The target is the anti-sigma factor antagonist from an Omnitrophica bacterium.

Target sequence: MWKKFELDTTSIKAGETPIQKVRISGYLDSSTFPQLQEHLNNLMKQGNLHYLLDLEDLDYISSAGLGVLMGILREVREKDGDLKIVNMSEKIERVFYLLGFSRLMKVYASEEEALESFQNPEKSEEEQPEDRF

Starting minibinder: NYEDRLKFLSEEQREKILKAIEEFAEKKAEEKGLDEEDKELIREFMADFAENYARKKEKNGFDVDDVVETAAEAFKNPGSFIEMFLELINQ

Folding the sequences together gives this model.
């Protein structure tokens, strides 16, 4: 029995920068990604520019789910915001790198590292994959 | 089962895609020492991508045989797979 798909949102800050932290639980695939997209679209309509996606409780992400995440990242960056990912499971992250997705987006090892990158854009730029969005 | 994702394709089309996915997974297993669980994750991810790619291209009027050939070629290496993935999400 797999975990129920859930989204939990908490407003946090990195220094003075407001961040919307969204924990995604369960499976992110074609049956669930519309809920995520609607949720993030609503947060963007509220004027939020910075997002932290916490994947600790995410059991699976399909190619369609990953595509939605990358599309949202592109949209947020077009508005001068950013979206960062933390706590991807070791299993999913391993396949992520083997398929070459590490060149498209950086996955942070901890929330602390992700929050630090929001506060220090110069350091974040040195460590970011090449921007192809 | 990841193979069920491709049942909308003809048997010949499905066999071509599955062969390409399996060859990718086995090559990576040899290079990186992947276990069967890791290979299965790769198979599931790539089959899901192939389904989404083929269905979207078919909806847009492309010839499915040509789409299958393109996907099978792209699956031969990570670089071409990534380019195809980016093409799909940028549409």
């Amino acid at each position: 029995m797999w975990k129920k798909f859930e989204l939990d949102t908490t407003s946090i800050k990195a220094g003075e920068t407001p961040i919307q932290k969204v924990r995604i639980s369960g499976y992110l695939d074609s049956s669930t990604f519309p809920q995520l997209q609607e949720h993030l679209n609503n947060l963007m309509k509220q004027g939020n520019l910075h997002y932290l996606l916490d994947l600790e409780d995410l059991d699976y992400i399909s190619s369609a789910g990953l595509g939605v995440l990358m599309g949202i990242l592109r949209e947020v960056r077009e508005k001068d915001g950013d979206l960062k990912i933390v706590n991807m499971s070791e299993k999913i992250e391993r396949v992520f790198y083997l398929l070459g997705f590490s060149r498209l987006m950086k996955v942070y090892a901890s929330e602390e590292e992700a929050l630090e990158s929001f506060q220090n854009p110069e350091k974040s730029e040195e460590e970011q994959p090449e921007d192809r969005f | 089962n990841y193979e069920d994702r491709l049942k909308f394709l003809s048997e010949e089309q499905r066999e071509k895609i599955l062969k390409a996915i399996e060859e990718f997974a086995e090559k990576k297993a040899e290079e990186k020492g992947l276990d069967e669980e890791d290979k299965e994750l790769i198979r599931e991810f790539m089959a899901d991508f192939a389904e989404n790619y083929a269905r979207k291209k078919e909806k847009n009027g492309f010839d499915v045989d040509d789409v299958v050939e393109t996907a099978a070629e792209a699956f031969k290496n990570p670089g071409s797979f990534i380019e195809m993935f980016l093409e799909l999400i940028n549409q």

Every structure and binding change here was predicted by computer, and none was observed experimentally.

The first mutant carried I82D, in helix 5 of the binder, where isoleucine had rested against target L99, G100, F101 and L104. When aspartate went in, predicted affinity fell. D82 found no lasting partner, and binder M46, F81 and L86 lost contacts too. A charge was probably costly against such a greasy patch.

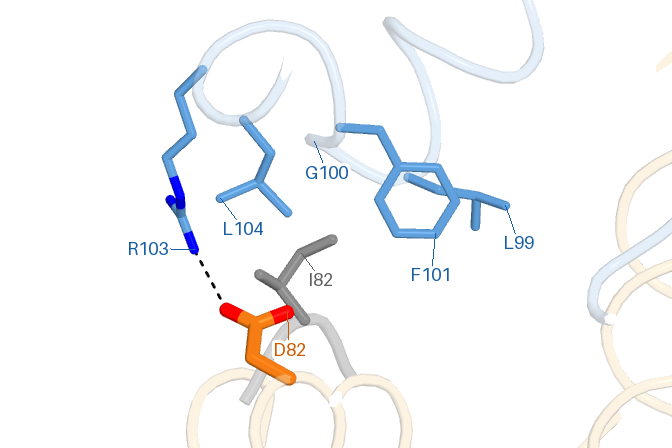
I82D, with the old side chain in gray, the new one in orange, and target L99, G100, F101 and L104 in blue. In every panel, a dashed line is a polar contact in that particular model; some don't hold up in repeat predictions, and the text doesn't count them.

The next mutant paired F24Y in helix 2 with F45V in helix 3. F24 had touched target L99, while F45 had reached S62, S63, L66, L99 and F101. Owing to these substitutions, the modelled complex weakened. Y24 only grazed target L98 and L99, and V45 met just V95 and L99. Valine seemed too short to replace the ring, though the tyrosine may have contributed.

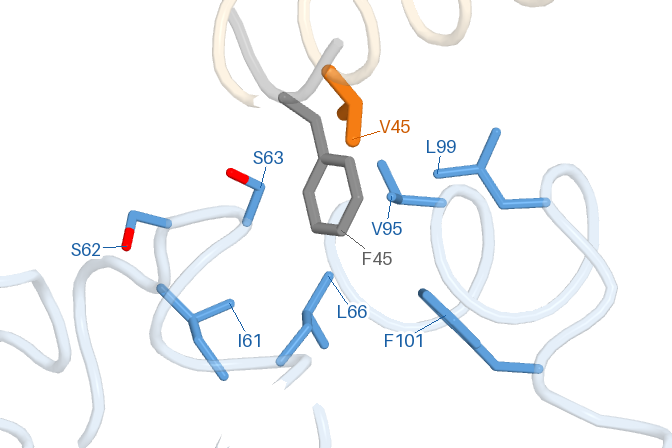
F45V with target S62, S63, L66, V95, L99 and F101.

Then came K28E and D48E. Binder K28 had brushed target L98, and D48, in helix 3, had hydrogen-bonded to the S63 side chain and the backbone of S63 and A64. The pair appeared to render the binder about as potent, by prediction, as the best design so far. E28 remained marginal, while E48 kept the bonds to S63 and leaned on S62, suggesting that either acid could serve. Neither was kept.

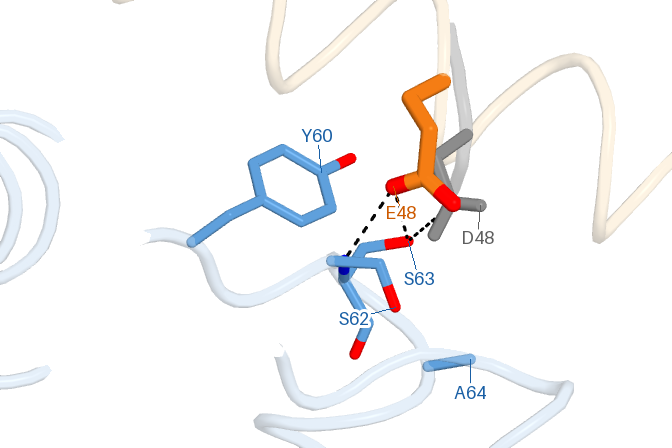
D48E with target S62, S63 and A64.

R5Y and L41I followed. R5, in helix 1, had skimmed target Y60, and L41, in helix 3, had lain against K91 and V95. As far as predicted binding went, the pair was neutral and was left behind. Y5 made no steady contact, and I41 kept leucine's partners, as a similarly sized hydrophobe might.

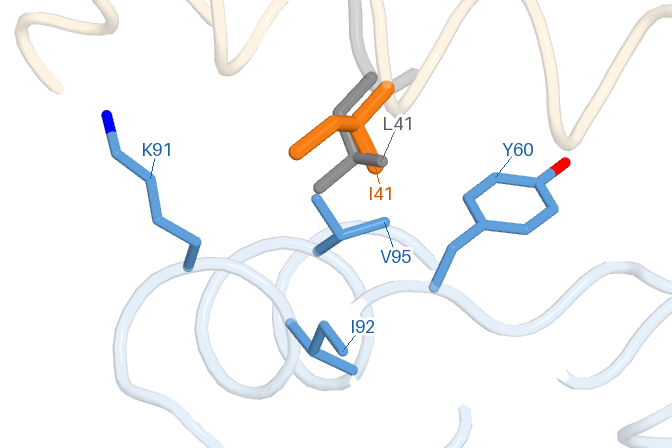
L41I with target K91 and V95.

Another mutant combined D48K, at the acid bonded to target S63 and A64, with I89G, where helix 5 had covered target G67 and M70. This left the predicted hold looser than in the best design so far. The binder shifted, K48 bonded to target Y60 instead, and G89 hardly reached the surface. Lysine cannot accept hydrogen bonds and glycine has no side chain to bury, so either could have been responsible.

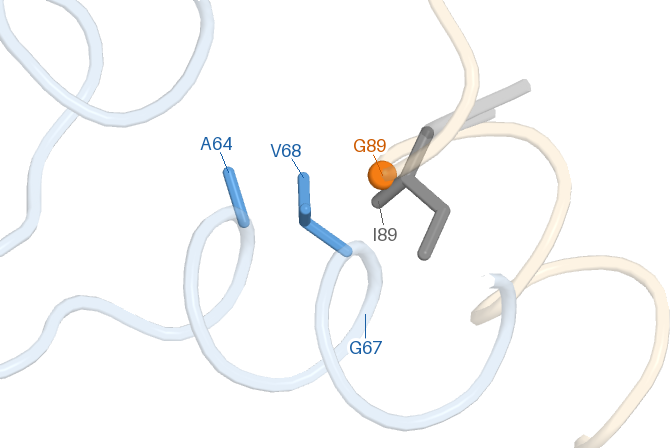
I89G with target A64, G67 and V68, the old binder overlaid on the new pose.

F45W and F81M altered two binder rings that had both touched target L99 and F101. When they went in, predicted affinity held, and neither was adopted. W45 added target Y60, F96 and a hydrogen bond to the I61 backbone, while M81 retained only L99. There was evidently room for a larger aromatic at 45, though gains and losses may have cancelled.

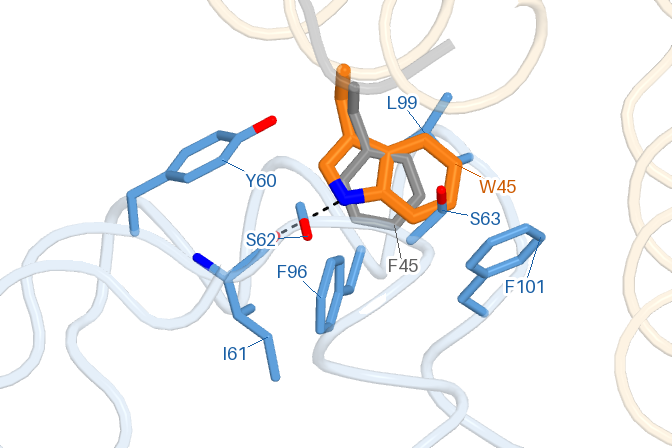
F45W with target Y60, I61, F96, L99 and F101.

D48V, on its own, replaced the acid that bonded to target S63 and A64. Owing to this substitution, the computed complex weakened. Valine scarcely touched S63 and made no hydrogen bonds, implying that those bonds mattered.

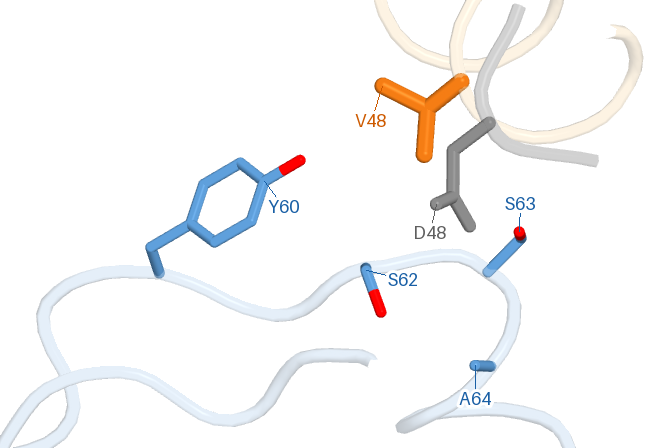
D48V with target S62, S63 and A64.

Next were L34F, at a binder loop residue lying on target L98, and F45N, at the ring spanning target S63 to F101. These seemed to render the binder less potent in the prediction. The pose moved, and although F34 added target Y97, N45 merely brushed V95 and L99. A small polar residue probably could not fill the ring's place.

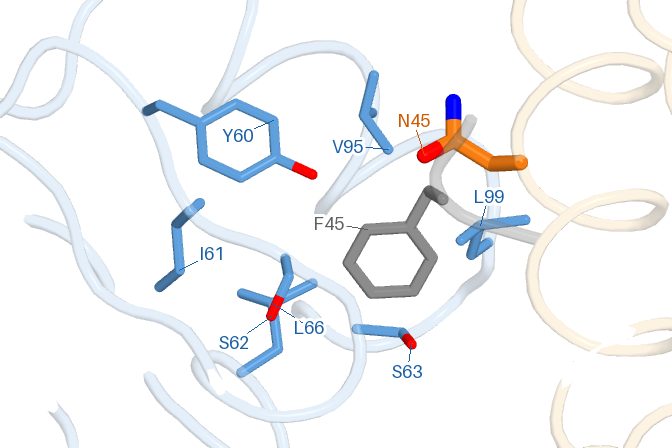
F45N with target S63, L66, V95 and L99.

P78L changed a helix 5 proline that had only skirted target L98 and L99. For predicted binding it was beneficial, and this mutant became the best design so far. L78 settled onto target L99, and binder L41 gained contact with R94. The longer side chain likely buried more of the hydrophobic patch.

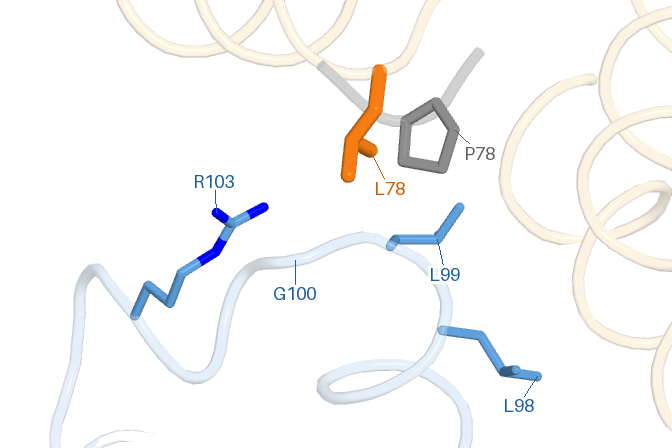
P78L with target L98, L99 and G100.

On that background came L41I and D48L. L41 had touched target K91, R94 and V95, and D48 had touched S62 and bonded to S63. The pair left the predicted hold far looser. No reliable pose emerged, so there were no contacts to interpret. Since L41I had been tolerated earlier and D48V had not, losing the acid was the likelier cause.

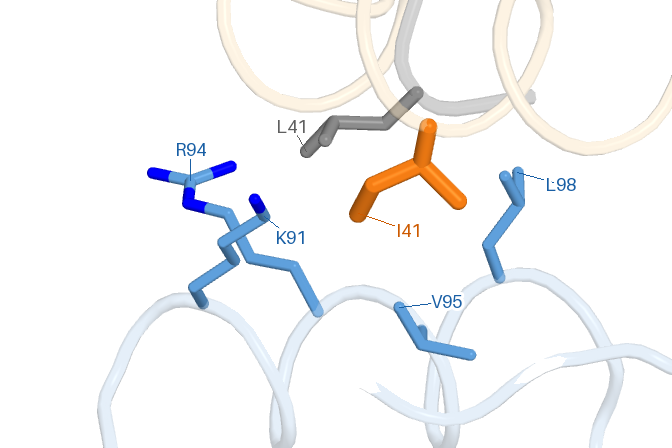
L41I with target K91, R94 and V95.

G79D and I82L both lay in helix 5, where G79 had lacked a steady partner and I82 now touched target F101. When these went in, predicted affinity rose, giving a new best design so far. D79 formed a salt bridge with target R103, and L82 nestled against G100, F101 and R103. Charge pairing and better packing could both have helped.

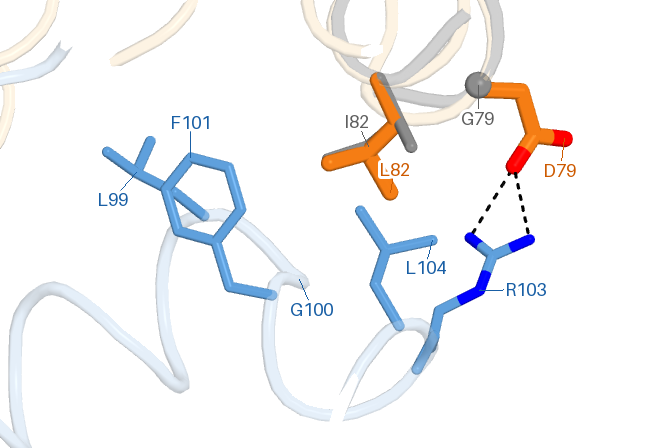
I82L and G79D with target G100, F101 and R103.

D48E then returned alongside L78V. D48 had bonded to target S63, and L78 had covered L99 and G100. Owing to the pair, the modelled complex weakened. E48 preserved the hydrogen bonds, but V78 was barely in reach of the target, and binder L82 lost R103. With glutamate tolerated before, the shorter valine was the main suspect.

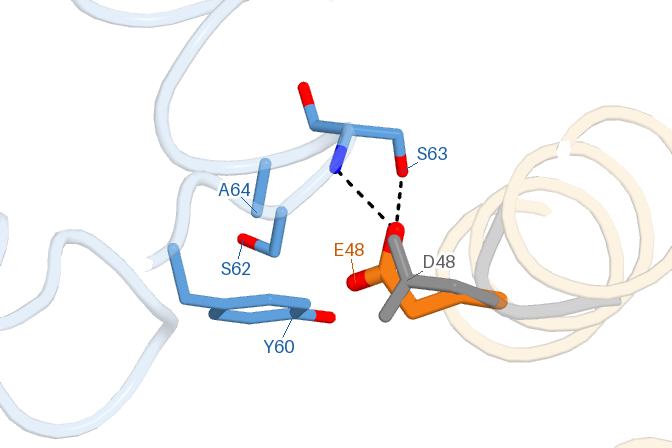
D48E with target S62, S63 and A64.

F45V was tried with L82H. F45 had contacted target S63, V95, L99 and F101, and L82 had contacted G100, F101 and R103. The prediction suggested a far less potent binder. V45 again reached only V95 and L99, while H82 bonded to the L99 backbone but gave up R103. That bond apparently could not repay the lost packing.

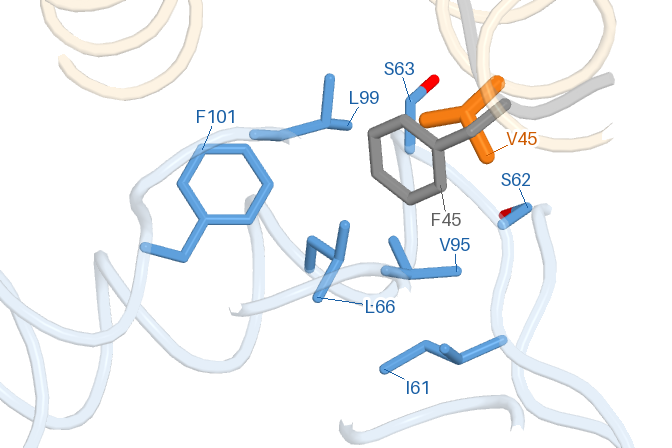
F45V with target S63, V95, L99 and F101.

K32D and F85L came next. K32, in helix 2, had no steady contact by now, whereas F85, in helix 5, had spanned target S63, L66, G67, M70 and F101. As far as predicted binding went, the pair was severely detrimental. D32 likewise had no partner, and L85 kept only F101, pointing to the missing ring as the probable cause.

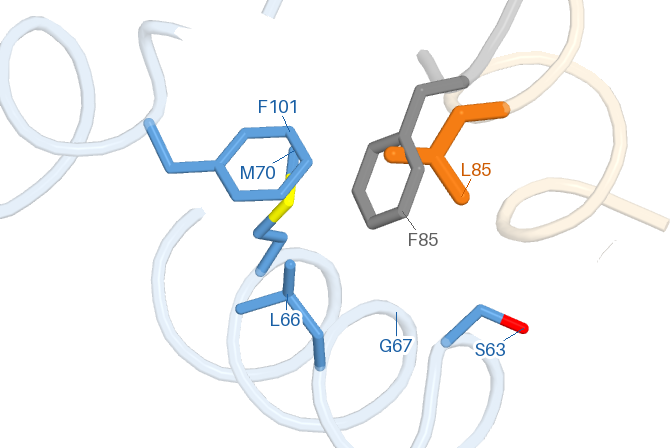
F85L with target S63, L66, G67, M70 and F101.

Another mutant joined N52L in helix 3 to L86I in helix 5. N52 had grazed target S63 and A64, and L86 had touched L104. They left the predicted hold tighter, and this became the best design so far. L52 sat against S63 and A64, and I86 added target F133 to L104. Both plausibly extended the buried surface, though their shares could not be separated.

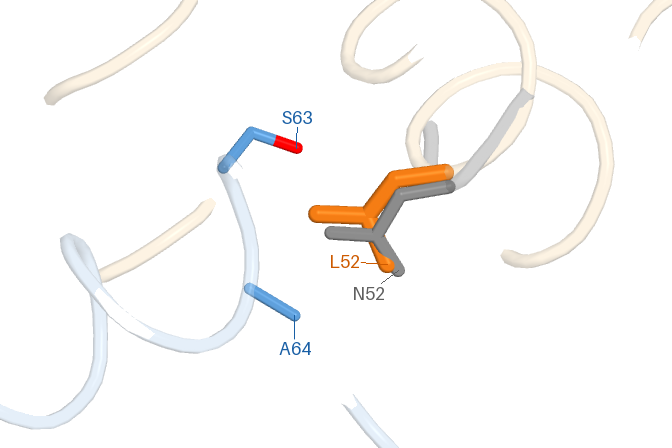
N52L with target S63 and A64.

K28I and L34A changed binder residues near target L98, which K28 had brushed and L34 had rested on. When they went in, predicted affinity held, so neither was kept. I28 and A34 both met L98, and binder K32 bonded to the backbone of target Y97 and L98. Contacts lost by binder L41, M46 and L78 may have offset this.

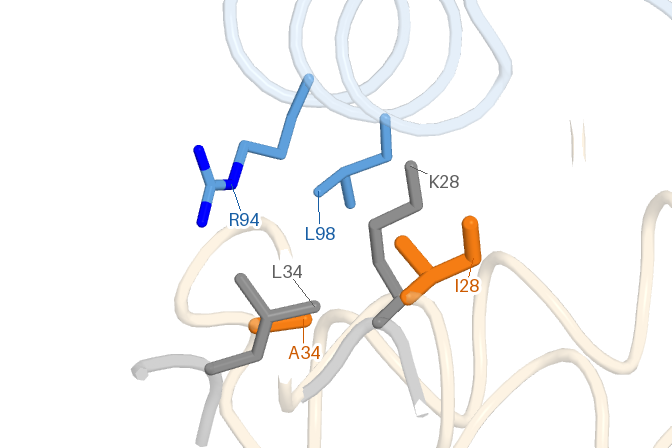
L34A and K28I with target R94 and L98.

The best design overall carried N52L, P78L, G79D, I82L and L86I. It was predicted to bind far better than the start, with a confidently modelled interface.

Final sequence: NYEDRLKFLSEEQREKILKAIEEFAEKKAEEKGLDEEDKELIREFMADFAELYARKKEKNGFDVDDVVETAAEAFKNLDSFLEMFIELINQ

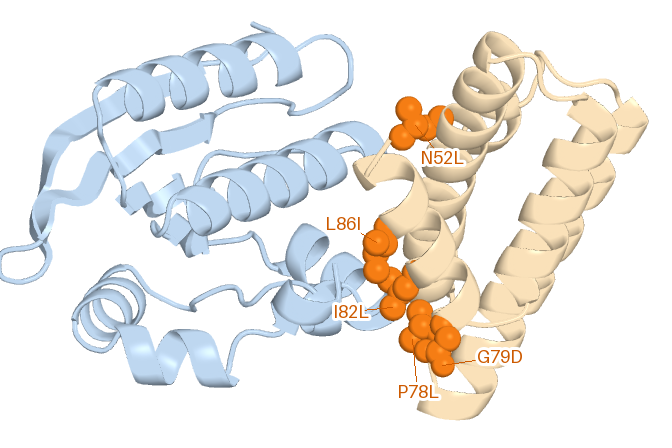
The final complex, with the target pale blue, the binder pale orange, and side chains that differ from the start as orange spheres.

The predictions favored a broad hydrophobic face on binder helices 3 and 5, covering the target around L66, M70, V95, L99 and F101. That meant a large aromatic at binder position 45, phenylalanine at 85 and leucine at 78. Aliphatic side chains at 52, 82, 86 and 89 filled out the face. The favored polar anchors were an acid at 48, hydrogen-bonded to target S63, and aspartate at 79 beside target R103, although the latter was never tested alone.

The models disfavored aspartate at 82 and valine at 48 directly. From paired substitutions, they also argued against lysine or leucine at 48, histidine at 82, and smaller side chains at 45, 78, 85 or 89.